# Side-chain requirements of an antibody interface with a RelE/StbE toxin

A largely helical surface that mixes charged side chains with exposed hydrophobic ones poses a double problem: a binder must cover the nonpolar patches while compensating the charges it shields from water. The surface studied here belongs to a type II toxin-antitoxin system mRNA interferase toxin of the RelE/StbE family, from Candidatus Collierbacteria. The binder was an antibody Fv.

Target sequence: MEIEYPKRFLKAVRNLPLSEQLLLSQKIEIFKNNPQDPKLKTHQLTGKLKHIHSFSLTHSKRVLFVINDSKYIFIAVGSHDQVYR

Starting design: VH: EVQLVESGGGLVQPGGSLRLSCAASGFSILSAEIHWVRQSPGKGLEWVARIVPVDGDIRYADSVKGRFTISADTSKNTAYLQMNSLRAEDTAIYYCSRKIIVEKLALDYWGQGTLVTVSS VL: DIQMTQSPILLSASVGDRVTITCRASQDISLLLAWYQQRTNGSPRLLIYSASRLYSGVPSRFSGSRSGTDFTLTISSLQPEDEADYYCQQDYSDRLTFGAGTKVEIK

This is the structural model for those sequences.
């Protein structure tokens, strides 16, 4: 499995509290094993954003990603307001 | 393949200066923290400094703060350690190493090291 | 700074022995502890991260565990190539610190 972390995503990760950065690393290990693992609550967005997928980081924060040619590109992390721009 | 190559070590007098380089290949330093760690016979491994090139965040050990400056040039995929006001206790092998920001894998790749000798 | 107290300083064992090295942090560091191997004339090599996670390419005879602020590296069956220095390192604070090291010798 190939995952890409663009500069914008890396900066967003750096802005997370340390506890959430650690949780993200754990969630990414789960994701690498199975992107559809129930612990992730992965779902595809709707409407104009139907090419974007989301998984849970915390109750209030999510990771957004797209799939391109079997590569996963992590594009955003944060609250709903922070990730929908 | 991931590689880190240190260079710039040598013999220098107390009070002198050296600039170390850490050339990275096989990954972008924007994805990582770049760390300098030194090793001397009397002290084992001692962390010196690190830079996070993507946001410019920098940290130093107290033993080097004010004398050493860490920097990065992302266009060359290279980190640097400018060492000023060198002392005998700075004599060590200096390693650069990386820590990937997202995956928290600790210092997973280390260079071969470059020797700095501070002696009269 | 967080102090990492590593023991023993020197350990002598035979091939096939179970070897245990311990490291105690001066405060809580969560799971943010790594173990490194350094062979003579070599650079440090990551073995274990997050206290118990085996790094890719590291033999499964290496394992790590945590009890509070006490951390353990175990080699289940010592091999000749495991003769090396071993270091723990905390990654909880922005200022990384290492244990003083444990030399493992083959009898």
């Amino acid at each position: 499995m190939e995952i890409e972390y663009p500069k914008r995503f890396l900066k967003a990760v750096r802005n997370l509290p340390l506890s959430e950065q650690l949780l993200l690393s754990q969630k990414i290990e789960i994701f690498k094993n199975n992107p559809q693992d129930p612990k992730l609550k992965t779902h595809q967005l709707t409407g104009k954003l139907k090419h974007i997928h989301s998984f849970s980081l915390t109750h209030s924060k999510r990771v957004l990603f797209v799939i391109n040619d079997s590569k996963y590109i992590f594009i955003a992390v944060g609250s709903h307001d922070q990730v929908y721009r | 393949e991931v590689q880190l190559v240190e260079s710039g070590g040598g013999l220098v007098q107390p009070g002198g200066s050296l600039r170390l380089s850490c050339a990275a290949s096989g990954f972008s330093i924007l994805s990582a923290e770049i760390h300098w760690v030194r090793q001397s016979p009397g002290k084992g491994l001692e962390w010196v400094a690190r830079i996070v090139p993507v946001d410019g965040d920098i940290r130093y050990a107290d033993s080097v703060k004010g004398r050493f400056t860490i920097s990065a040039d992302t266009s060359k995929n290279t980190a640097y350690l400018q060492m000023n006001s060198l002392r005998a206790e700075d004599t060590a092998i200096y390693y650069c190493s990386r820590k990937i920001i997202v995956e928290k894998l600790a210092l997973d790749y280390w260079g071969q090291g470059t020797l700095v000798t501070v002696s009269s | 700074d967080i102090q990492m107290t590593q023991s023993p300083i020197l350990l002598s064992a035979s091939v096939g022995d179970r070897v245990t090295i311990t490291c105690r942090a001066s405060q809580d560091i969560s799971l943010l502890l790594a173990w490194y191997q350094q062979r003579t004339n070599g650079s440090p090599r990551l073995l274990i991260y997050s206290a118990s996670r085996l790094y890719s390419g590291v033999p499964s005879r290496f394992s790590g565990s945590r009890s509070g602020t006490d951390f353990t590296l175990t080699i289940s069956s010592l091999q000749p190539e495991d003769e090396a220095d071993y270091y723990c390192q905390q990654d909880y604070s922005d200022r990384l610190t290492f244990g003083a090291g444990t030399k493992v010798e083959i009898k």

Nothing was measured in the laboratory; every structure and outcome was a computational prediction. Binder residues are labelled heavy or light and numbered sequentially along each chain. Each candidate was built on, and compared with, the best design so far, termed the baseline.

## CDR-H3 and CDR-H1

The first candidate carried heavy L105→I, and predicted binding held. Neither isomer kept a steady target contact from this CDR-H3 position, so moving the side-chain branch apparently cost little. The baseline kept leucine.

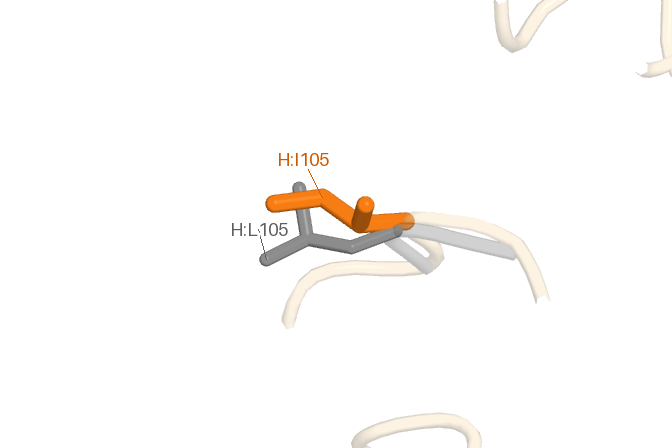
Heavy L105→I, with the old side chain gray and the new one orange; target residues, blue in these close-ups, are too distant to appear here. Only one of the repeated predictions is pictured each time, with dashes for its possible hydrogen bonds; the description keeps to bonds found in a majority of the models.

In the heavy L30→F candidate, the modelled interaction with the target was preserved. This CDR-H1 leucine had only grazed target L10. Phenylalanine rested against target K7, but heavy V54 lost its own contact with that lysine, suggesting an exchange without net gain. The mutation was not retained.

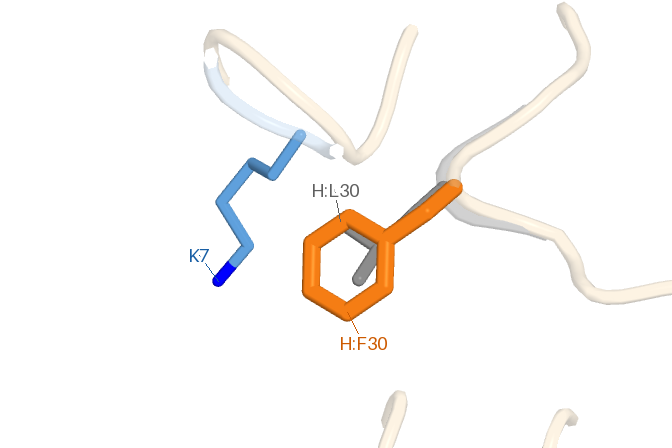
Heavy L30→F, shown with target K7.

Heavy E103→D was predicted to be neutral for binding. The CDR-H3 glutamate had formed a hydrogen bond to target Y5 and a salt bridge with target K32. The shorter aspartate kept the bridge and traded the Y5 bond for a backbone hydrogen bond with target S25, against which heavy K104 no longer lay. Conserving the charge pair may have sufficed. The baseline was unchanged.

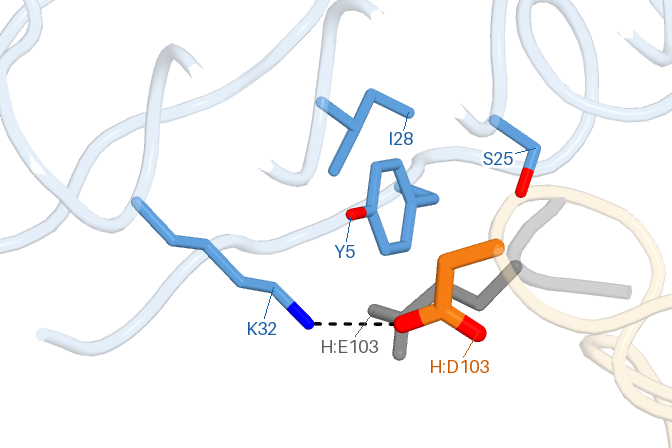
Heavy E103→D, shown with target Y5, S25, I28 and K32.

## The heavy chain around target R14

For heavy E33→Y, the prediction was, in a word, better. The CDR-H1 glutamate had scarcely reached target R14, whereas tyrosine both hydrogen-bonded to it and lay against it. Light Y92 also gained contact with target L18. An aromatic ring bearing a hydroxyl offers arginine a broad surface and a polar partner, which probably outweighed a poorly placed negative charge. This candidate became the baseline.

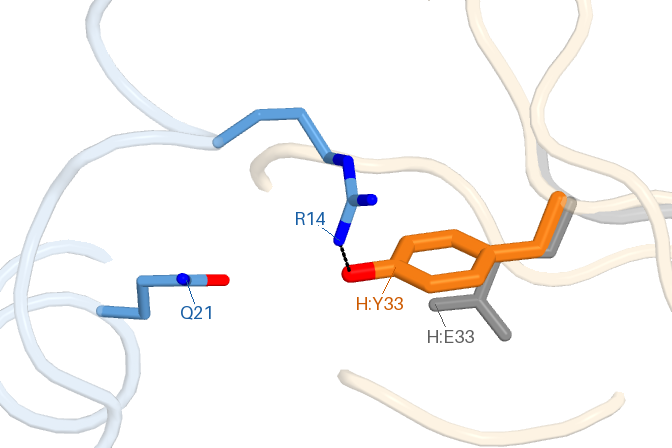
Heavy E33→Y, shown with target R14 and Q21.

The heavy D55→W candidate was expected to bind far less strongly than the baseline. The CDR-H2 aspartate had formed a salt bridge with target R14. With tryptophan, the complex could not be modelled reliably, so no new contacts could be assigned. Lost charge and added bulk were both plausible causes, and the mutation was discarded.

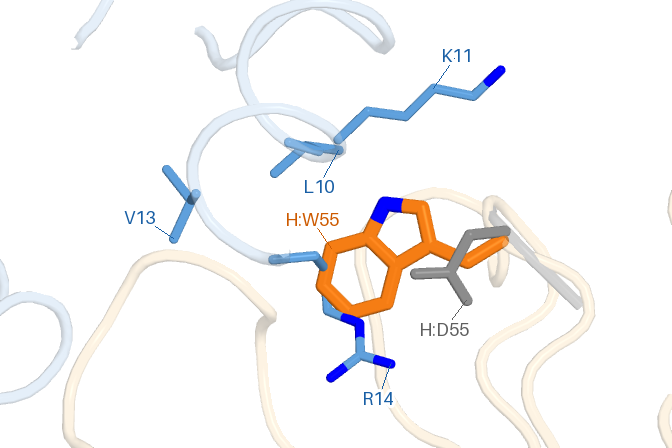
Heavy D55→W, superimposed on the earlier design's pose, with target L10, K11, V13 and R14.

## The flanks of the heavy-chain footprint

Applied to the current baseline, heavy L105→I left computed binding essentially unaltered. By now the leucine lay against target L22 and S25, and isoleucine maintained neither contact. The hydrogen bond from light Y49 to target E29 also disappeared, as did the contact of light Y92 with target L18. These losses did not explain the neutral result. Leucine again stayed.

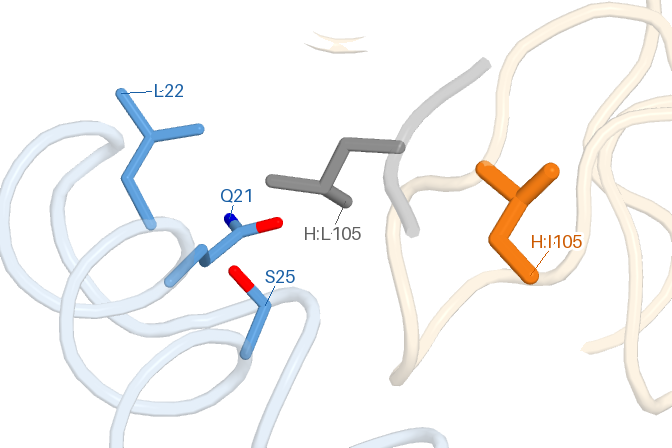
Heavy L105→I, shown with target Q21, L22 and S25.

The next mutation was heavy L30→G, under which predicted binding held. Glycine, like leucine, merely brushed target L10. Removing the whole side chain made little difference, implying that it had contributed little. The baseline remained as it was.

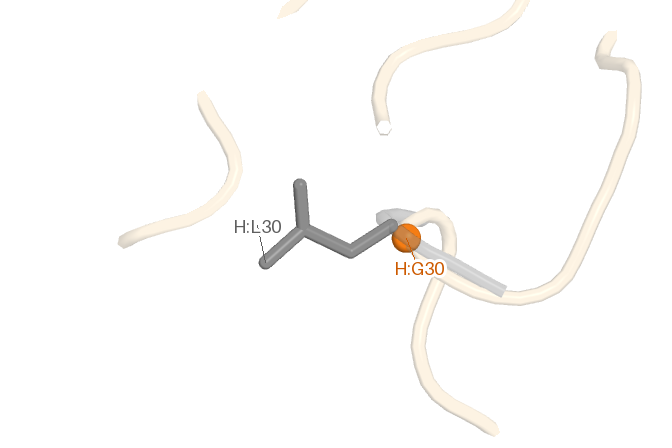
Heavy L30→G, with no target residue near enough to be drawn.

## CDR-H2 and CDR-H3 along target L10 to R14

In the heavy D55→S candidate, the modelled interaction was greatly weakened. Serine made only glancing contact with target R14, where aspartate had formed a salt bridge. Since a small polar residue fared poorly as well as a large aromatic one, loss of the carboxylate was a likelier common cause than crowding. Aspartate was kept.

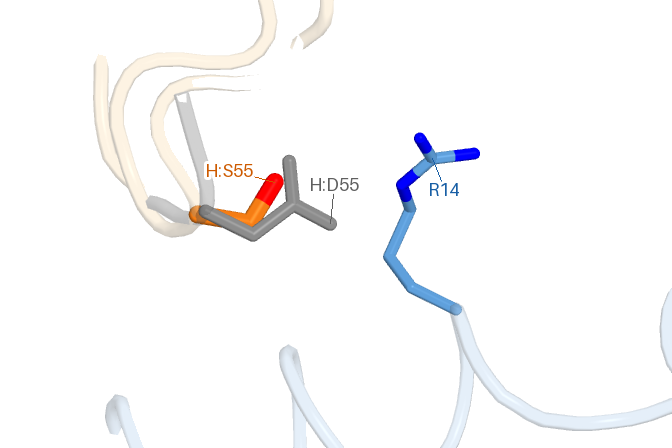
Heavy D55→S, shown with target R14.

Heavy I101→L was predicted to destabilize binding. This CDR-H3 isoleucine had nestled against target L10, V13 and R14; leucine retained L10 and R14 but lost V13. The two residues are similar in size and hydrophobicity, which pointed to shape as the relevant difference. The candidate was set aside.

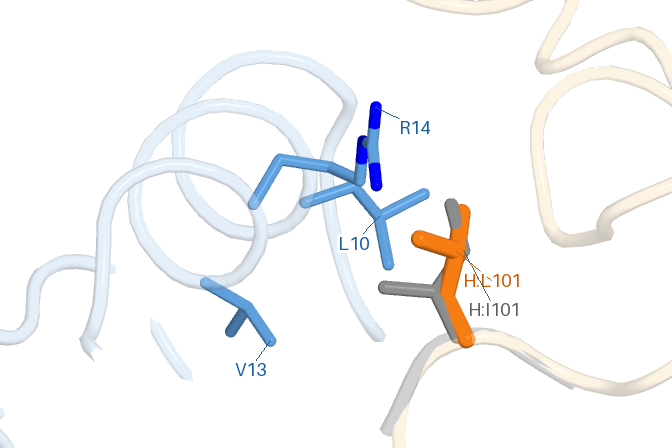
Heavy I101→L, shown with target L10, V13 and R14.

## CDR-L3 and CDR-H3 behind the contact surface

Put briefly, the prediction for light D91→L was better. Neither residue made a persistent target contact from this CDR-L3 position, so direct contacts did not explain the gain. Replacing a charge with a nonpolar group might have settled the antibody's own loops. The mutation joined heavy E33→Y in the baseline.

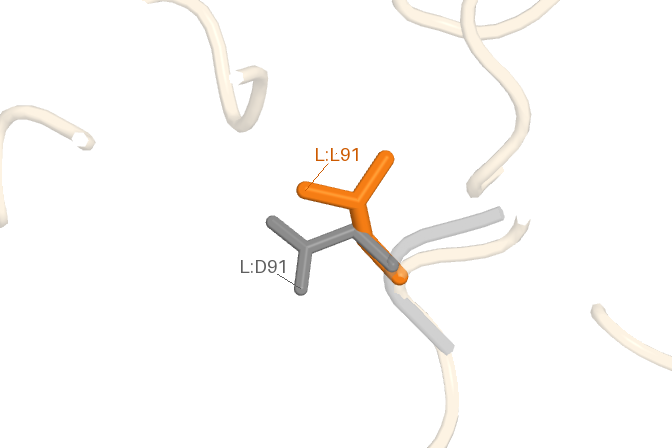
Light D91→L, with no target residue near enough to be drawn.

The heavy I100→P candidate appeared, in the model, to bind more strongly than the baseline. Neither residue steadily engaged the target, and contacts were lost elsewhere, between heavy V102 and target F9 and between light Y92 and target L18. The contacts therefore offered no explanation. Proline restricts backbone rotation and may have favored a suitable CDR-H3 conformation. The mutation was carried forward.

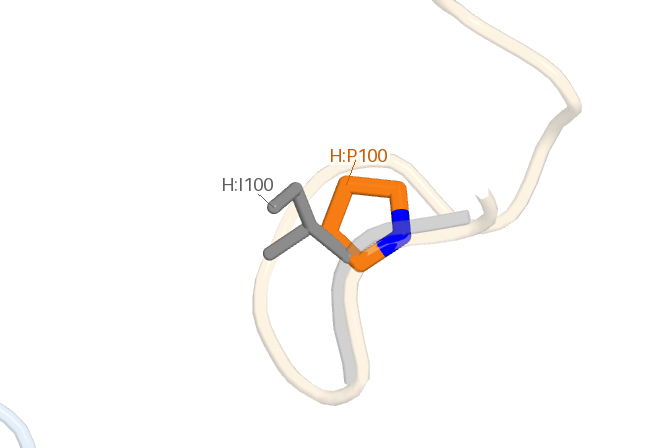
Heavy I100→P, with no target residue within drawing range.

## Nonpolar contacts with target R14

The calculation for heavy V52→M indicated severely impaired binding. Methionine lay against target R14, as the CDR-H2 valine had, but heavy Y33 and heavy I101 both lost their packing against that arginine. The longer side chain probably disturbed an arrangement shared among the heavy-chain loops. Valine was retained.

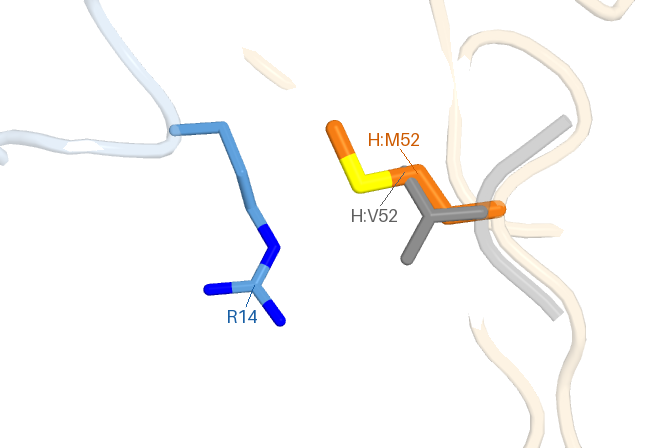
Heavy V52→M, shown with target R14.

The next candidate carried heavy I101→F, and predicted binding worsened sharply. Like leucine, phenylalanine kept target L10 and R14 but lost V13. Heavy E103 also lost its backbone hydrogen bond with target S25, and light L32 its contact with target L22. New contacts, from heavy V102 to target I28 and light Y92 to target L18, did not compensate. The ring may have both fitted poorly and shifted the wider interface. Isoleucine stayed.

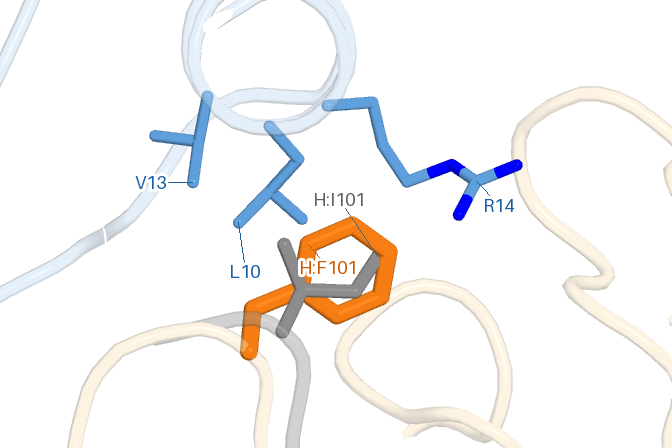
Heavy I101→F, shown with target L10, V13 and R14.

## CDR-H1 and CDR-L1

With heavy L30→V, the modelled interaction was preserved. Leucine had skimmed target K7 and L10, whereas valine settled against K7, and light Y92 regained target L18. Together with phenylalanine and glycine, this suggested a position largely indifferent to size. The baseline was unchanged.

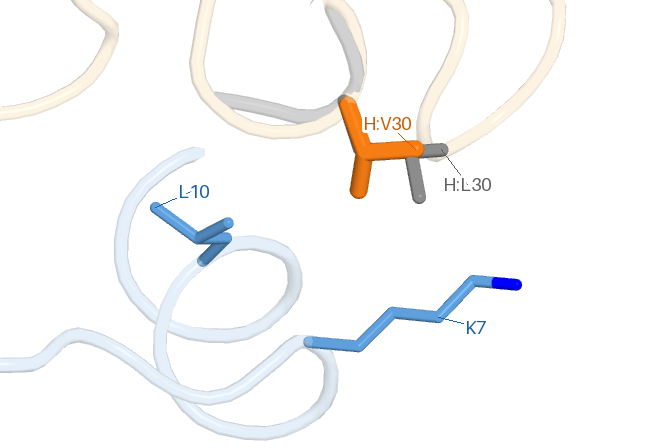
Heavy L30→V, shown with target K7 and L10.

For light L32→M, the predicted effect on binding was neutral. The CDR-L1 leucine had covered target L18 and L22, while methionine reached only L22. Light Y92 picked up target L18, and heavy L105 lost target L22. Coverage of this hydrophobic patch seemed simply to have been redistributed, and the mutation was not adopted.

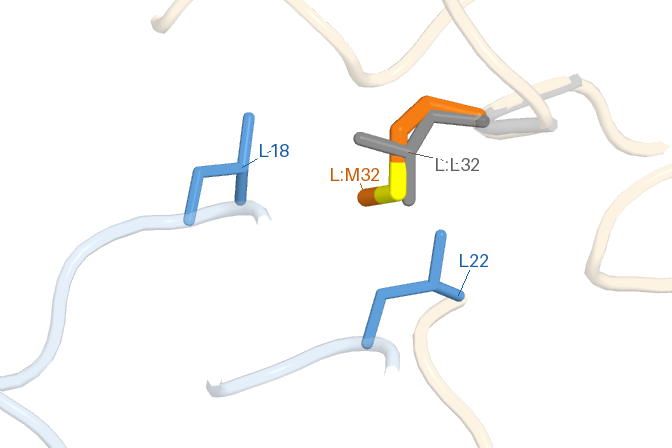
Light L32→M, shown with target L18 and L22.

## The interface as a whole

The best design combined heavy E33→Y + light D91→L + heavy I100→P. It was predicted to bind far better than the starting design, and its interface was modelled with confidence.

Final design: VH: EVQLVESGGGLVQPGGSLRLSCAASGFSILSAYIHWVRQSPGKGLEWVARIVPVDGDIRYADSVKGRFTISADTSKNTAYLQMNSLRAEDTAIYYCSRKPIVEKLALDYWGQGTLVTVSS VL: DIQMTQSPILLSASVGDRVTITCRASQDISLLLAWYQQRTNGSPRLLIYSASRLYSGVPSRFSGSRSGTDFTLTISSLQPEDEADYYCQQLYSDRLTFGAGTKVEIK

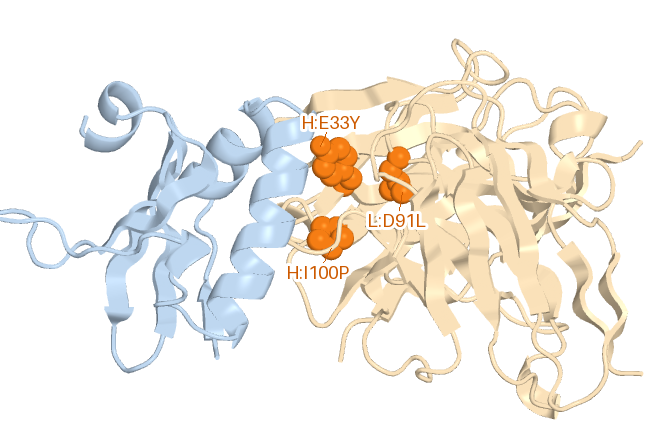
The final complex, with the target pale blue, the binder pale orange and the side chains that differ from the start as orange spheres.

Above all, the predictions favored a closely fitted enclosure for target R14: tyrosine at heavy 33, a compact valine at heavy 52, a carboxylate at heavy 55, and a β-branched isoleucine at heavy 101 that also reached target V13. Heavy D57 supplied another salt bridge to the arginine but was never varied.

Further along the site, either acidic residue at heavy 103 served target K32, and either leucine or methionine at light 32 served target L22. Light Y49 and light R53 engaged target E29, although neither was mutated. Heavy 30 and heavy 105 tolerated the substitutions tried. Behind the contact surface, the predictions favored leucine at light 91 and proline at heavy 100, perhaps for loop support. The changes they argued against were removing the charge at heavy 55, lengthening heavy 52, and rebranching or enlarging heavy 101.